Target, a PemK-like protein: MYIPERGDIIHLQFDPASGQEMKGNHFALVVSSKSFNQRGLAFVCPISQGVHSRSFGTVVSLMGTGLHTQGAVHCHQLKSLDWKIRQAKCKEQVPDFIVEDVLLRIEAILSD

Starting antibody Fv: VH: QVQLQESGPGLVKPSQTLSLTCSFSGFSLAPTLRTNGWIRQPSGKGLEWLAYILVFDRLDYNPSLKSRLTISKDTSKNQVSLKITSVTAADTAVYFCARAYLKFAAYWGQGTLVTVSS VL: DIQMTQSTSSLSASVGDRVTITCRASQRFSEYFAWYQQKPGKAVKLLIYEISDLHSGVPSRFSGSGSGTDYTLTISSLQQEDFATYFCQQLEGYTRTFGQGTKLEIK

Modelled complex:
């Protein structure tokens, strides 16, 4: 049985969305550990599908990584969600430097 | 306030192991969402990164030097250490420890000169 | 590997001058880019991170710009305390390459 791991890009349904959340089927980066996630929830950051030439502010670009997933990770849209009910499927894993950059930006938001 | 202080041997003979220690004050090394590392500068030359302890204590080494480098952390002493084996004259440099903001070296020590000579 | 080239190794200018220091990458990269200032006998200082963001305590006369492979540091009105060596740095994935440095000498 698949359990999301930190650094996984997963495909999942974000509905029902509330407020500022992205809607529909999307990709997201898992930022919480497998040991936390096995309990049924995961912390994730959505990935936008647009062209992002560089990282900026709370956005980490996936450009130049060699990944099949295009776009950018939106660190400020961090959310907890039920990955089993949302039928999470792993697409690929990011290089460690991407997940580290995302985590450093989340920490900066929380500490600032 | 964040302060970093390097400590090193000053003089090391060729083929020996160079050991450096960086003492940190103003914060704890126990949290793992921080990055710290080492950079060197040969006399009259540019800066060369050596090794970092990254998020979750993942270790990262300059590939050109990786086989000779070991970085470690001692949270009880609030210290980060670097060892360079089999030194030559090319390892003569001022050695700096640093702490990052995001990925950029925001806080540096004053540097310690290490000379490799017979 | 990405090489960072600062074509000028030494630059002389007078107090009050506008100074531009350039840095060129050998190829495009993620555009994680920074400028550092080094004065003799003092700790190296981060001036600018993420191309144009001033680090805390850095005077507003410093600015950064660039994209792709070409990056600049500008000092709008040179002060006597700006005598130093300036280094650029790129961070691409797991690499952290510095430029060779540009020494700014005040006439």
């Amino acid at each position: 049985m698949y359990i999301p791991e930190r650094g996984d890009i997963i495909h999942l349904q974000f509905d029902p969305a509330s407020g500022q959340e992205m809607k529909g089927n999307h990709f997201a980066l898992v930022v919480s550990s497998k040991s936390f996630n096995q309990r049924g929830l995961a912390f994730v950051c959505p990935i936008s599908q647009g062209v992002h030439s560089r990282s900026f502010g709370t956005v980490v670009s996936l450009m130049g990584t060699g990944l099949h997933t295009q776009g950018a990770v939106h660190c400020h849209q961090l959310k907890s969600l039920d990955w089993k009910i949302r039928q999470a499927k792993c697409k690929e894993q990011v290089p460690d430097f991407i997940v580290e950059d995302v985590l450093l930006r989340i920490e900066a938001i929380l500490s600032d | 306030q964040v302060q970093l202080q390097e400590s090193g041997p000053g003089l090391v003979k060729p083929s020996q192991t160079l050991s450096l220690t960086c003492s940190f004050s103003g914060f704890s090394l126990a949290p793992t969402l921080r990055t710290n590392g080492w950079i060197r500068q040969p006399s009259g030359k540019g800066l060369e990164w050596l090794a970092y302890i990254l998020v979750f204590d993942r270790l990262d080494y300059n590939p050109s030097l990786k086989s000779r480098l070991t970085i470690s952390k001692d949270t009880s002493k609030n210290q980060v250490s670097l060892k360079i084996t089999s030194v030559t004259a090319a390892d003569t440099a001022v050695y700096f420890c640093a702490r990052a903001y995001l990925k950029f070296a925001a806080y540096w020590g004053q540097g310690t000169l290490v000379t490799v000579s017979s | 590997d990405i090489q960072m080239t600062q074509s000028t190794s030494s630059l002389s200018a007078s107090v009050g001058d506008r100074v531009t220091i350039t840095c060129r990458a050998s190829q495009r990269f993620s555009e994680y880019f920074a400028w550092y200032q080094q004065k003799p006998g003092k700790a190296v200082k981060l001036l600018i991170y993420e191309i144009s963001d001033l680090h805390s305590g850095v005077p507003s006369r410093f600015s950064g710009s660039g994209s792709g492979t070409d990056y600049t540091l500008t000092i709008s009105s040179l002060q006597q305390e700006d005598f130093a060596t300036y280094f650029c740095q790129q961070l691409e994935g797991y690499t952290r390459t510095f430029g060779q440095g540009t020494k700014l000498e005040i006439k």

The site centres on a helical stretch of the target, where acidic Asp96, Glu100, Asp101 and Glu107 mix with hydrophobic Phe97, Leu103 and Leu104 and basic Arg105. Antibody residues are marked HC (heavy chain) or LC (light chain) and numbered sequentially along each chain; unmarked residues belong to the target. All structures and effects on binding here are a prediction model's plausible estimates, not measurements.

What does HC V55I + R58N do to the starting design?

It is predicted to weaken binding, so the start remains the parent, the best design so far. In CDR-H2, HC Val55 rests against Glu100 and Leu104, while HC Arg58 forms salt bridges with Asp96 and Glu100. The mutant cannot be placed reliably on the target. Losing the positive charge is a plausible cause, though the larger isoleucine may contribute.

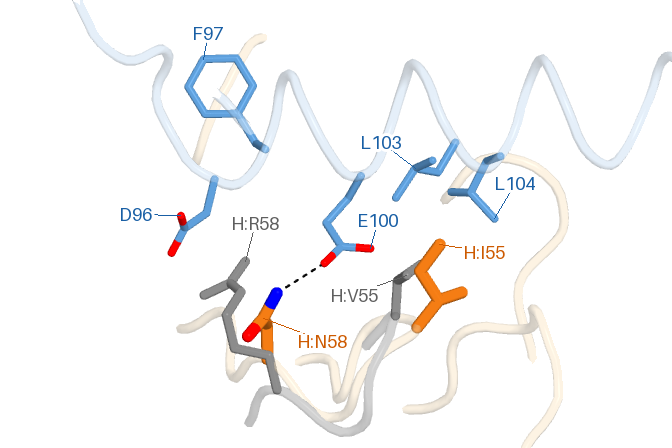
HC V55I + R58N near Asp96, Glu100 and Leu104, with old side chains gray, new ones orange and target residues blue. The close-ups each come from a single predicted structure, whose polar contacts are dashed; the description keeps to bonds found in a majority of the models.

How does HC T35Q compare?

It is superior by the score and becomes the parent. HC Thr35 in CDR-H1 has no consistent contact with the target, whereas the longer glutamine just reaches Glu100 and Leu104. The extra reach may help, although such light contact is a thin explanation.

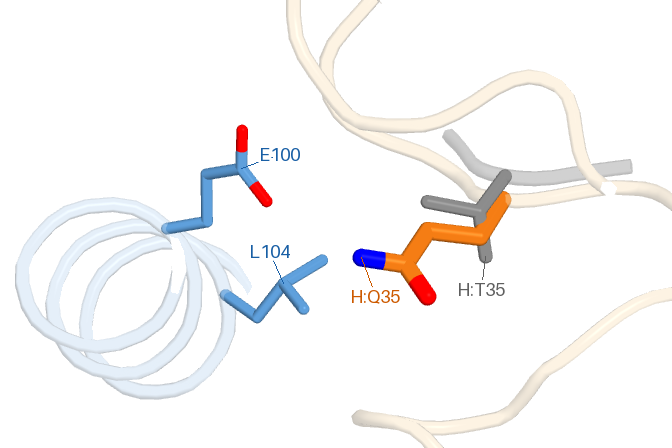
HC T35Q beside Glu100 and Leu104.

What happens with HC L54K + LC Y94R?

The pair is predicted to be deleterious and is dropped. HC Leu54 only grazes Glu100, but LC Tyr94 in CDR-L3 lies against Asp96 and Phe97 and hydrogen-bonds to the Phe97 backbone. No dependable binding mode emerges for the mutant, suggesting that added positive charge is not enough to suit this acidic surface.

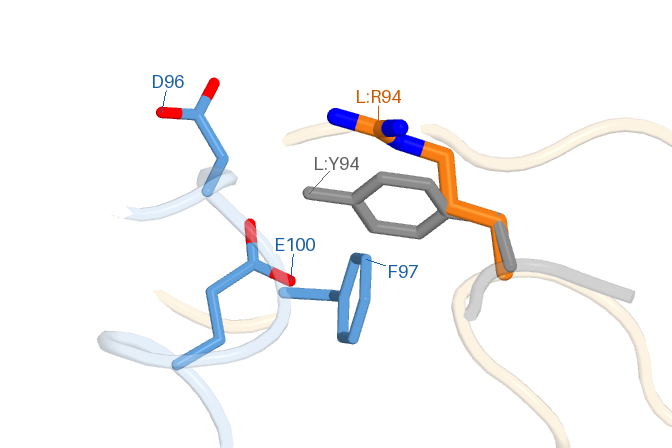
LC Y94R with Asp96, Phe97 and Glu100.

What about HC R58K + HC K103L + LC E50Y?

This mutant is predicted to strengthen binding, and all three replacements carry forward. HC Lys58 keeps the salt bridges to Asp96 and Glu100. In CDR-H3, HC Leu103 touches Asp101 as the lysine did and adds hydrophobic contact with Leu104.

In CDR-L2, LC Glu50 gives up a salt bridge to Arg105 and a hydrogen bond to the Gly57 backbone. The tyrosine instead sits against Ser55, Phe56 and Arg105 and hydrogen-bonds to Asp101 and Arg105. Nearby, LC Ser30 gains contact with Arg54 and Phe97, and LC Tyr32 trades Ser55 for Phe97. Broader packing may explain the gain, but no single replacement can be credited.

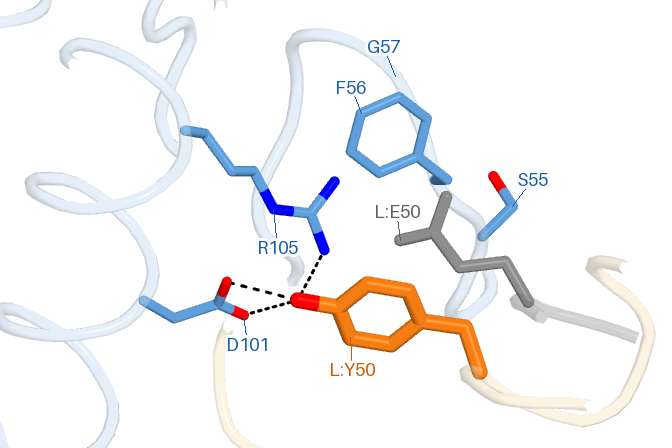
LC E50Y among Ser55, Phe56, Gly57, Asp101 and Arg105.

How does HC R34N + F56D fare?

It is far inferior by the score, and the parent stays. HC Arg34 normally pairs with Glu107, and the ring of HC Phe56 leans on the target's Arg6 and Leu103. The mutant, whose placement is uncertain, removes both charge and ring and brings an acid toward an acidic site. Any of these could hurt.

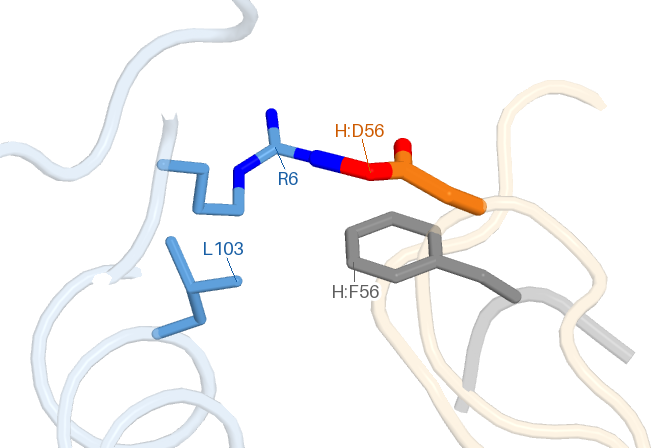
HC F56D with the target's Arg6 and Leu103.

What is the effect of HC K58R + LC E31I?

It is predicted to be beneficial, giving a new parent. The restored HC Arg58 retains the salt bridges and adds packing against Asp96. In CDR-L1, LC Glu31 touches Met63, while the isoleucine meets the target's Phe56, a natural hydrophobic partner. Elsewhere, HC Tyr101 gains a hydrogen bond to Asp112, and HC Leu103 and LC Leu91 reach Phe97, though LC Ser30 lets go of Arg54 and Phe97, and LC Tyr32 of Ile98. Either replacement, or both, could drive the gain.

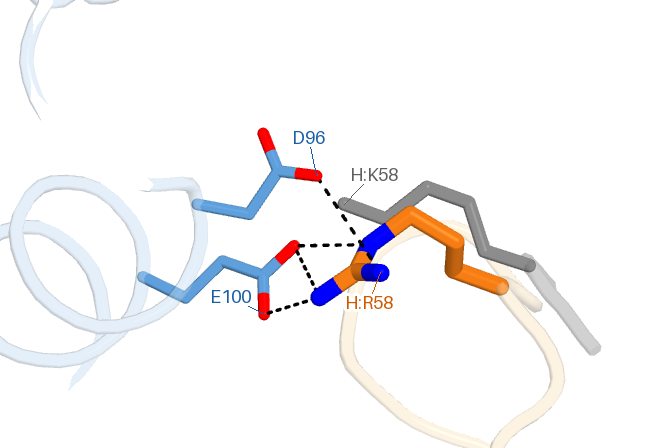
HC K58R beside Asp96 and Glu100.

Where does HC L33V + V55I rank?

It is inferior by the score and is not kept. HC Leu33 lies against Glu107, whereas the shorter valine only brushes Leu104. HC Ile55 stays on Glu100, adds a backbone hydrogen bond to it and shifts from Leu104 to Leu103. HC Gln35 also bonds to Glu100, but these gains apparently fail to offset the altered packing.

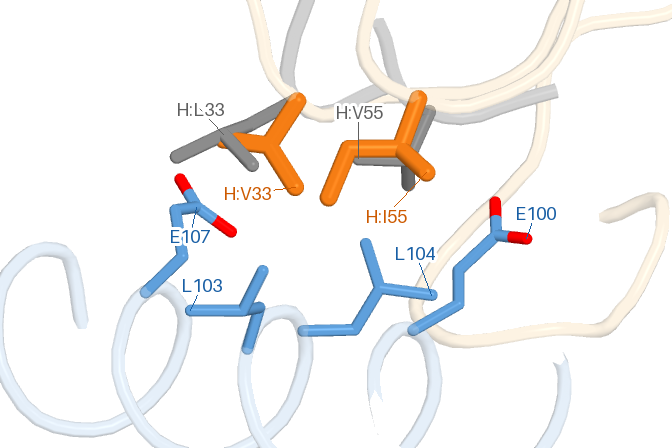
HC L33V + V55I with Glu100, Leu103, Leu104 and Glu107.

What comes of HC Y101I + LC G93K?

The pair is predicted to be strongly deleterious, leaving the parent unchanged. Isoleucine cannot make the hydrogen bond from HC Tyr101 to Asp112, and lysine adds a long, charged side chain where LC Gly93 skims Phe97. The modelled complex is too uncertain to show which matters more.

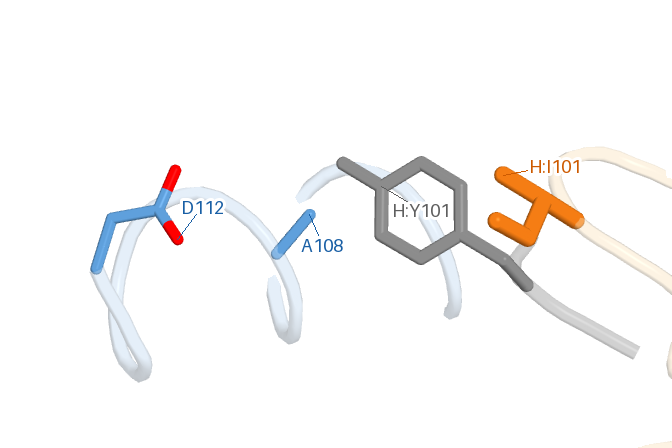
HC Y101I near Ala108 and Asp112.

And HC V55I + F56H?

This mutant is predicted to weaken binding and is set aside. HC Ile55 keeps the valine's contacts, adding Leu103 and a backbone hydrogen bond to Glu100. HC His56, smaller and more polar than phenylalanine, retains only faint contact with Arg6 and Leu103. That loosening is a plausible cause, but HC V55I appears in other inferior mutants and cannot be cleared.

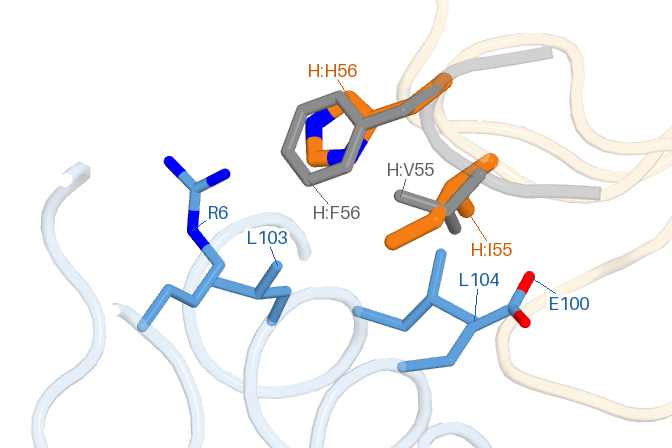
HC V55I + F56H with Arg6, Glu100, Leu103 and Leu104.

How does the design respond to LC I31V + Y32F?

Predicted binding weakens greatly, so the parent stands. Valine shortens the side chain that meets the target's Phe56. LC Tyr32 nestles against Phe97 and Asp101, and phenylalanine lacks the hydroxyl for hydrogen bonding to that aspartate. Both replacements are chemically modest, yet together they leave no convincing modelled complex.

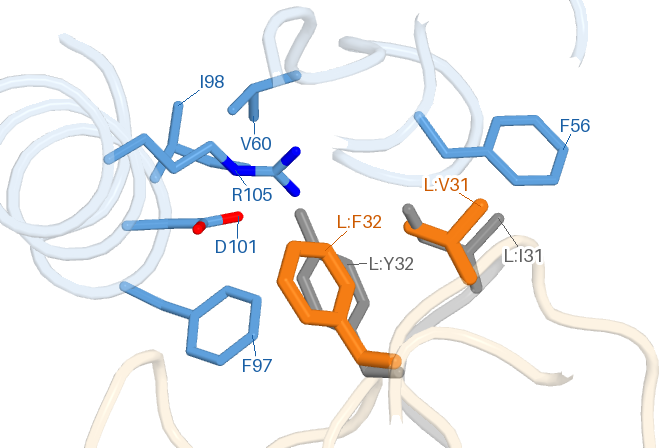
LC I31V + Y32F laid onto the parent's pose, near Phe56, Phe97 and Asp101.

What does HC L33I + R58K do?

It is inferior by the score, and neither replacement is retained. HC Ile33 keeps contact with Glu107 and adds Leu103, while HC Gln35, HC Leu54 and HC Val55 gain interactions with Glu100. HC Lys58, however, bridges only to Asp96 and no longer packs against it. Arginine's broad charged group may span the two acids better.

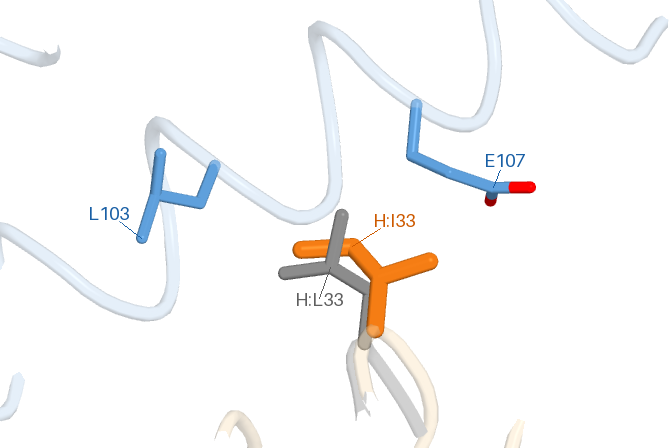
HC L33I beside the target's Leu103 and Glu107.

How does HC Q35K + R58Q + L103W compare?

It is predicted to be highly deleterious and is discarded. It puts a charge where HC Gln35 lightly meets Glu100 and Leu104, removes the charge behind the HC Arg58 salt bridges, and adds a bulky ring where HC Leu103 fits among Phe97, Asp101 and Leu104. With no trustworthy placement, lost pairing and crowding remain conjectures.

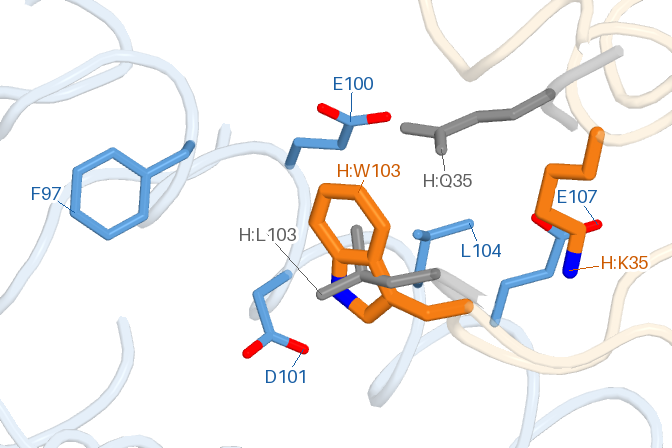
HC Q35K + L103W with Phe97, Glu100, Asp101 and Leu104.

What about HC L102W + LC Y32E + LC G93Y?

By the score it is far inferior to the parent, which stays. HC Leu102 ordinarily rests on Leu104 and Arg105, and LC Gly93 sits at the edge of Phe97, so large rings may not fit. LC Glu32 would also swap a hydrogen-bond partner of Asp101 for a like charge. No reliable structure is available to separate these effects.

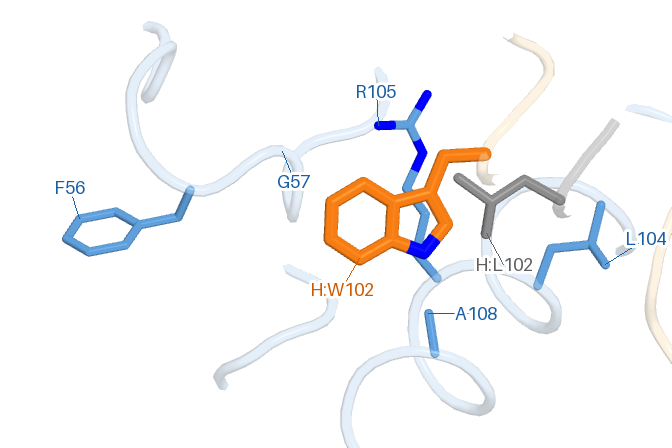
HC L102W near Phe56, Leu104, Arg105 and Ala108.

What follows from HC R58K + D60A?

The pair is predicted to weaken binding and is not adopted. HC Lys58 bridges to both Asp96 and Glu100 but lacks arginine's packing against Asp96. Neither HC Asp60 nor the alanine steadily touches the target, and LC Tyr94 gains contact with Glu100. These small differences do not clearly explain the result.

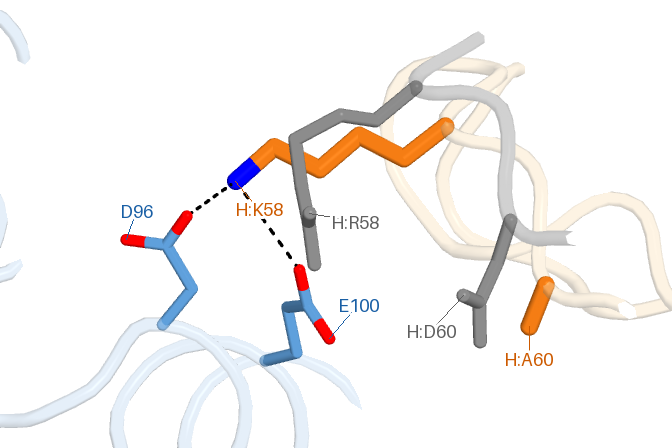
HC R58K + D60A with Asp96 and Glu100.

How does HC Y101E fare on its own?

It is predicted to be strongly deleterious, so the tyrosine stays. The hydrogen bond to Asp112 disappears, and the glutamate finds no lasting contact. HC Leu103 and LC Leu91 also lose Phe97, and LC Ile31 loses the target's Phe56. The tyrosine may therefore help seat the wider interface, which would also fit the earlier isoleucine mutant.

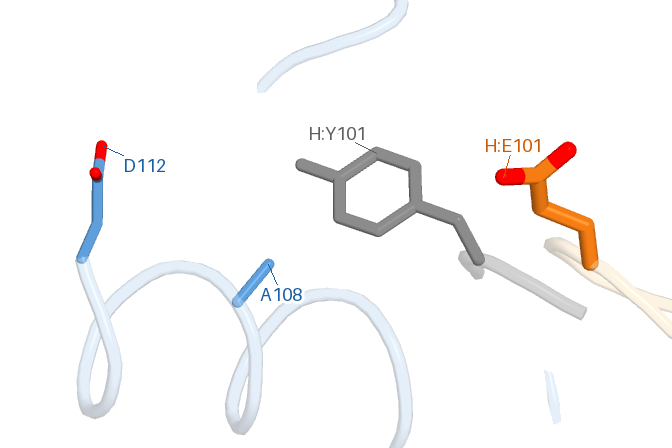
HC Y101E near Ala108 and Asp112.

What is the effect of HC R58Y + L102M?

It is predicted to weaken binding sharply and is dropped. Tyrosine cannot form arginine's salt bridges with Asp96 and Glu100, and flexible methionine may fit Leu104 and Arg105 less well than leucine. The mutant's position on the target is unresolved, so both explanations are tentative.

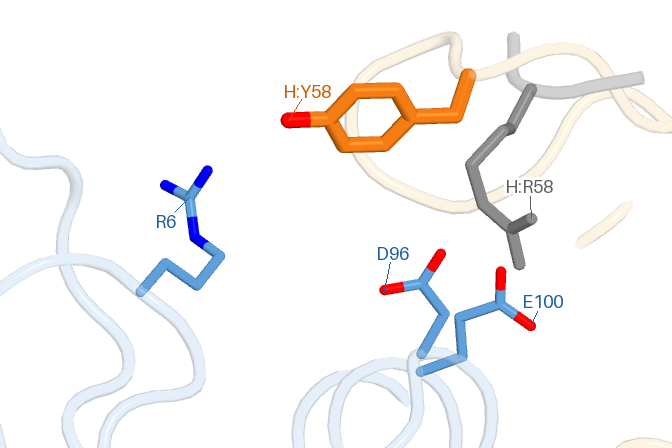
HC R58Y with Arg6, Asp96 and Glu100.

Which design is best overall?

It carries HC T35Q + HC K103L + LC E31I + LC E50Y and is far superior to the start by the score, with moderate confidence in its predicted interface.

Its sequence: VH: QVQLQESGPGLVKPSQTLSLTCSFSGFSLAPTLRQNGWIRQPSGKGLEWLAYILVFDRLDYNPSLKSRLTISKDTSKNQVSLKITSVTAADTAVYFCARAYLLFAAYWGQGTLVTVSS VL: DIQMTQSTSSLSASVGDRVTITCRASQRFSIYFAWYQQKPGKAVKLLIYYISDLHSGVPSRFSGSGSGTDYTLTISSLQQEDFATYFCQQLEGYTRTFGQGTKLEIK

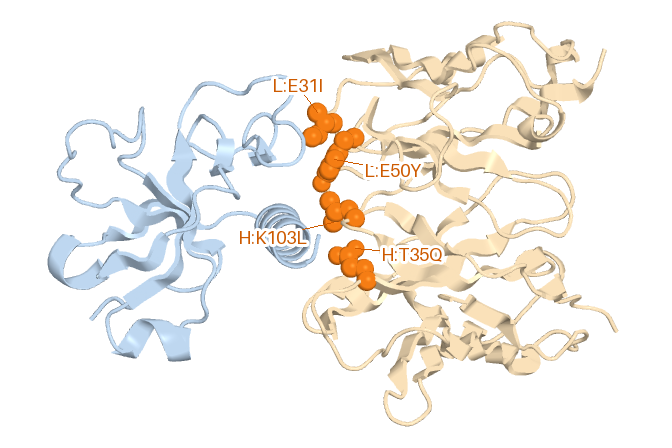
The whole final complex, with the target pale blue, the binder pale orange and side chains that differ from the start as orange spheres.

What does this target want from a binder?

The predictions favor well-placed positive charges: HC Arg58 at Asp96 and Glu100, where lysine seems a second choice, and HC Arg34 at Glu107. They favor hydrophobic packing along the helix from HC Leu33, HC Val55, HC Phe56, HC Leu102 and HC Leu103, with HC Gln35 close by and LC Ile31 on the target's Phe56. Tyrosines supply hydrogen bonds: HC Tyr101 to Asp112, LC Tyr32 to Asp101, LC Tyr50 to Asp101 and Arg105, and LC Tyr94 to Glu100.

They disfavor neutralizing those arginines, replacing contacting aromatics with acids, and putting large rings in place of the CDR-H3 leucines or LC Gly93. Only HC T35Q and HC Y101E are tested alone, so the other preferences are inferred from combined replacements.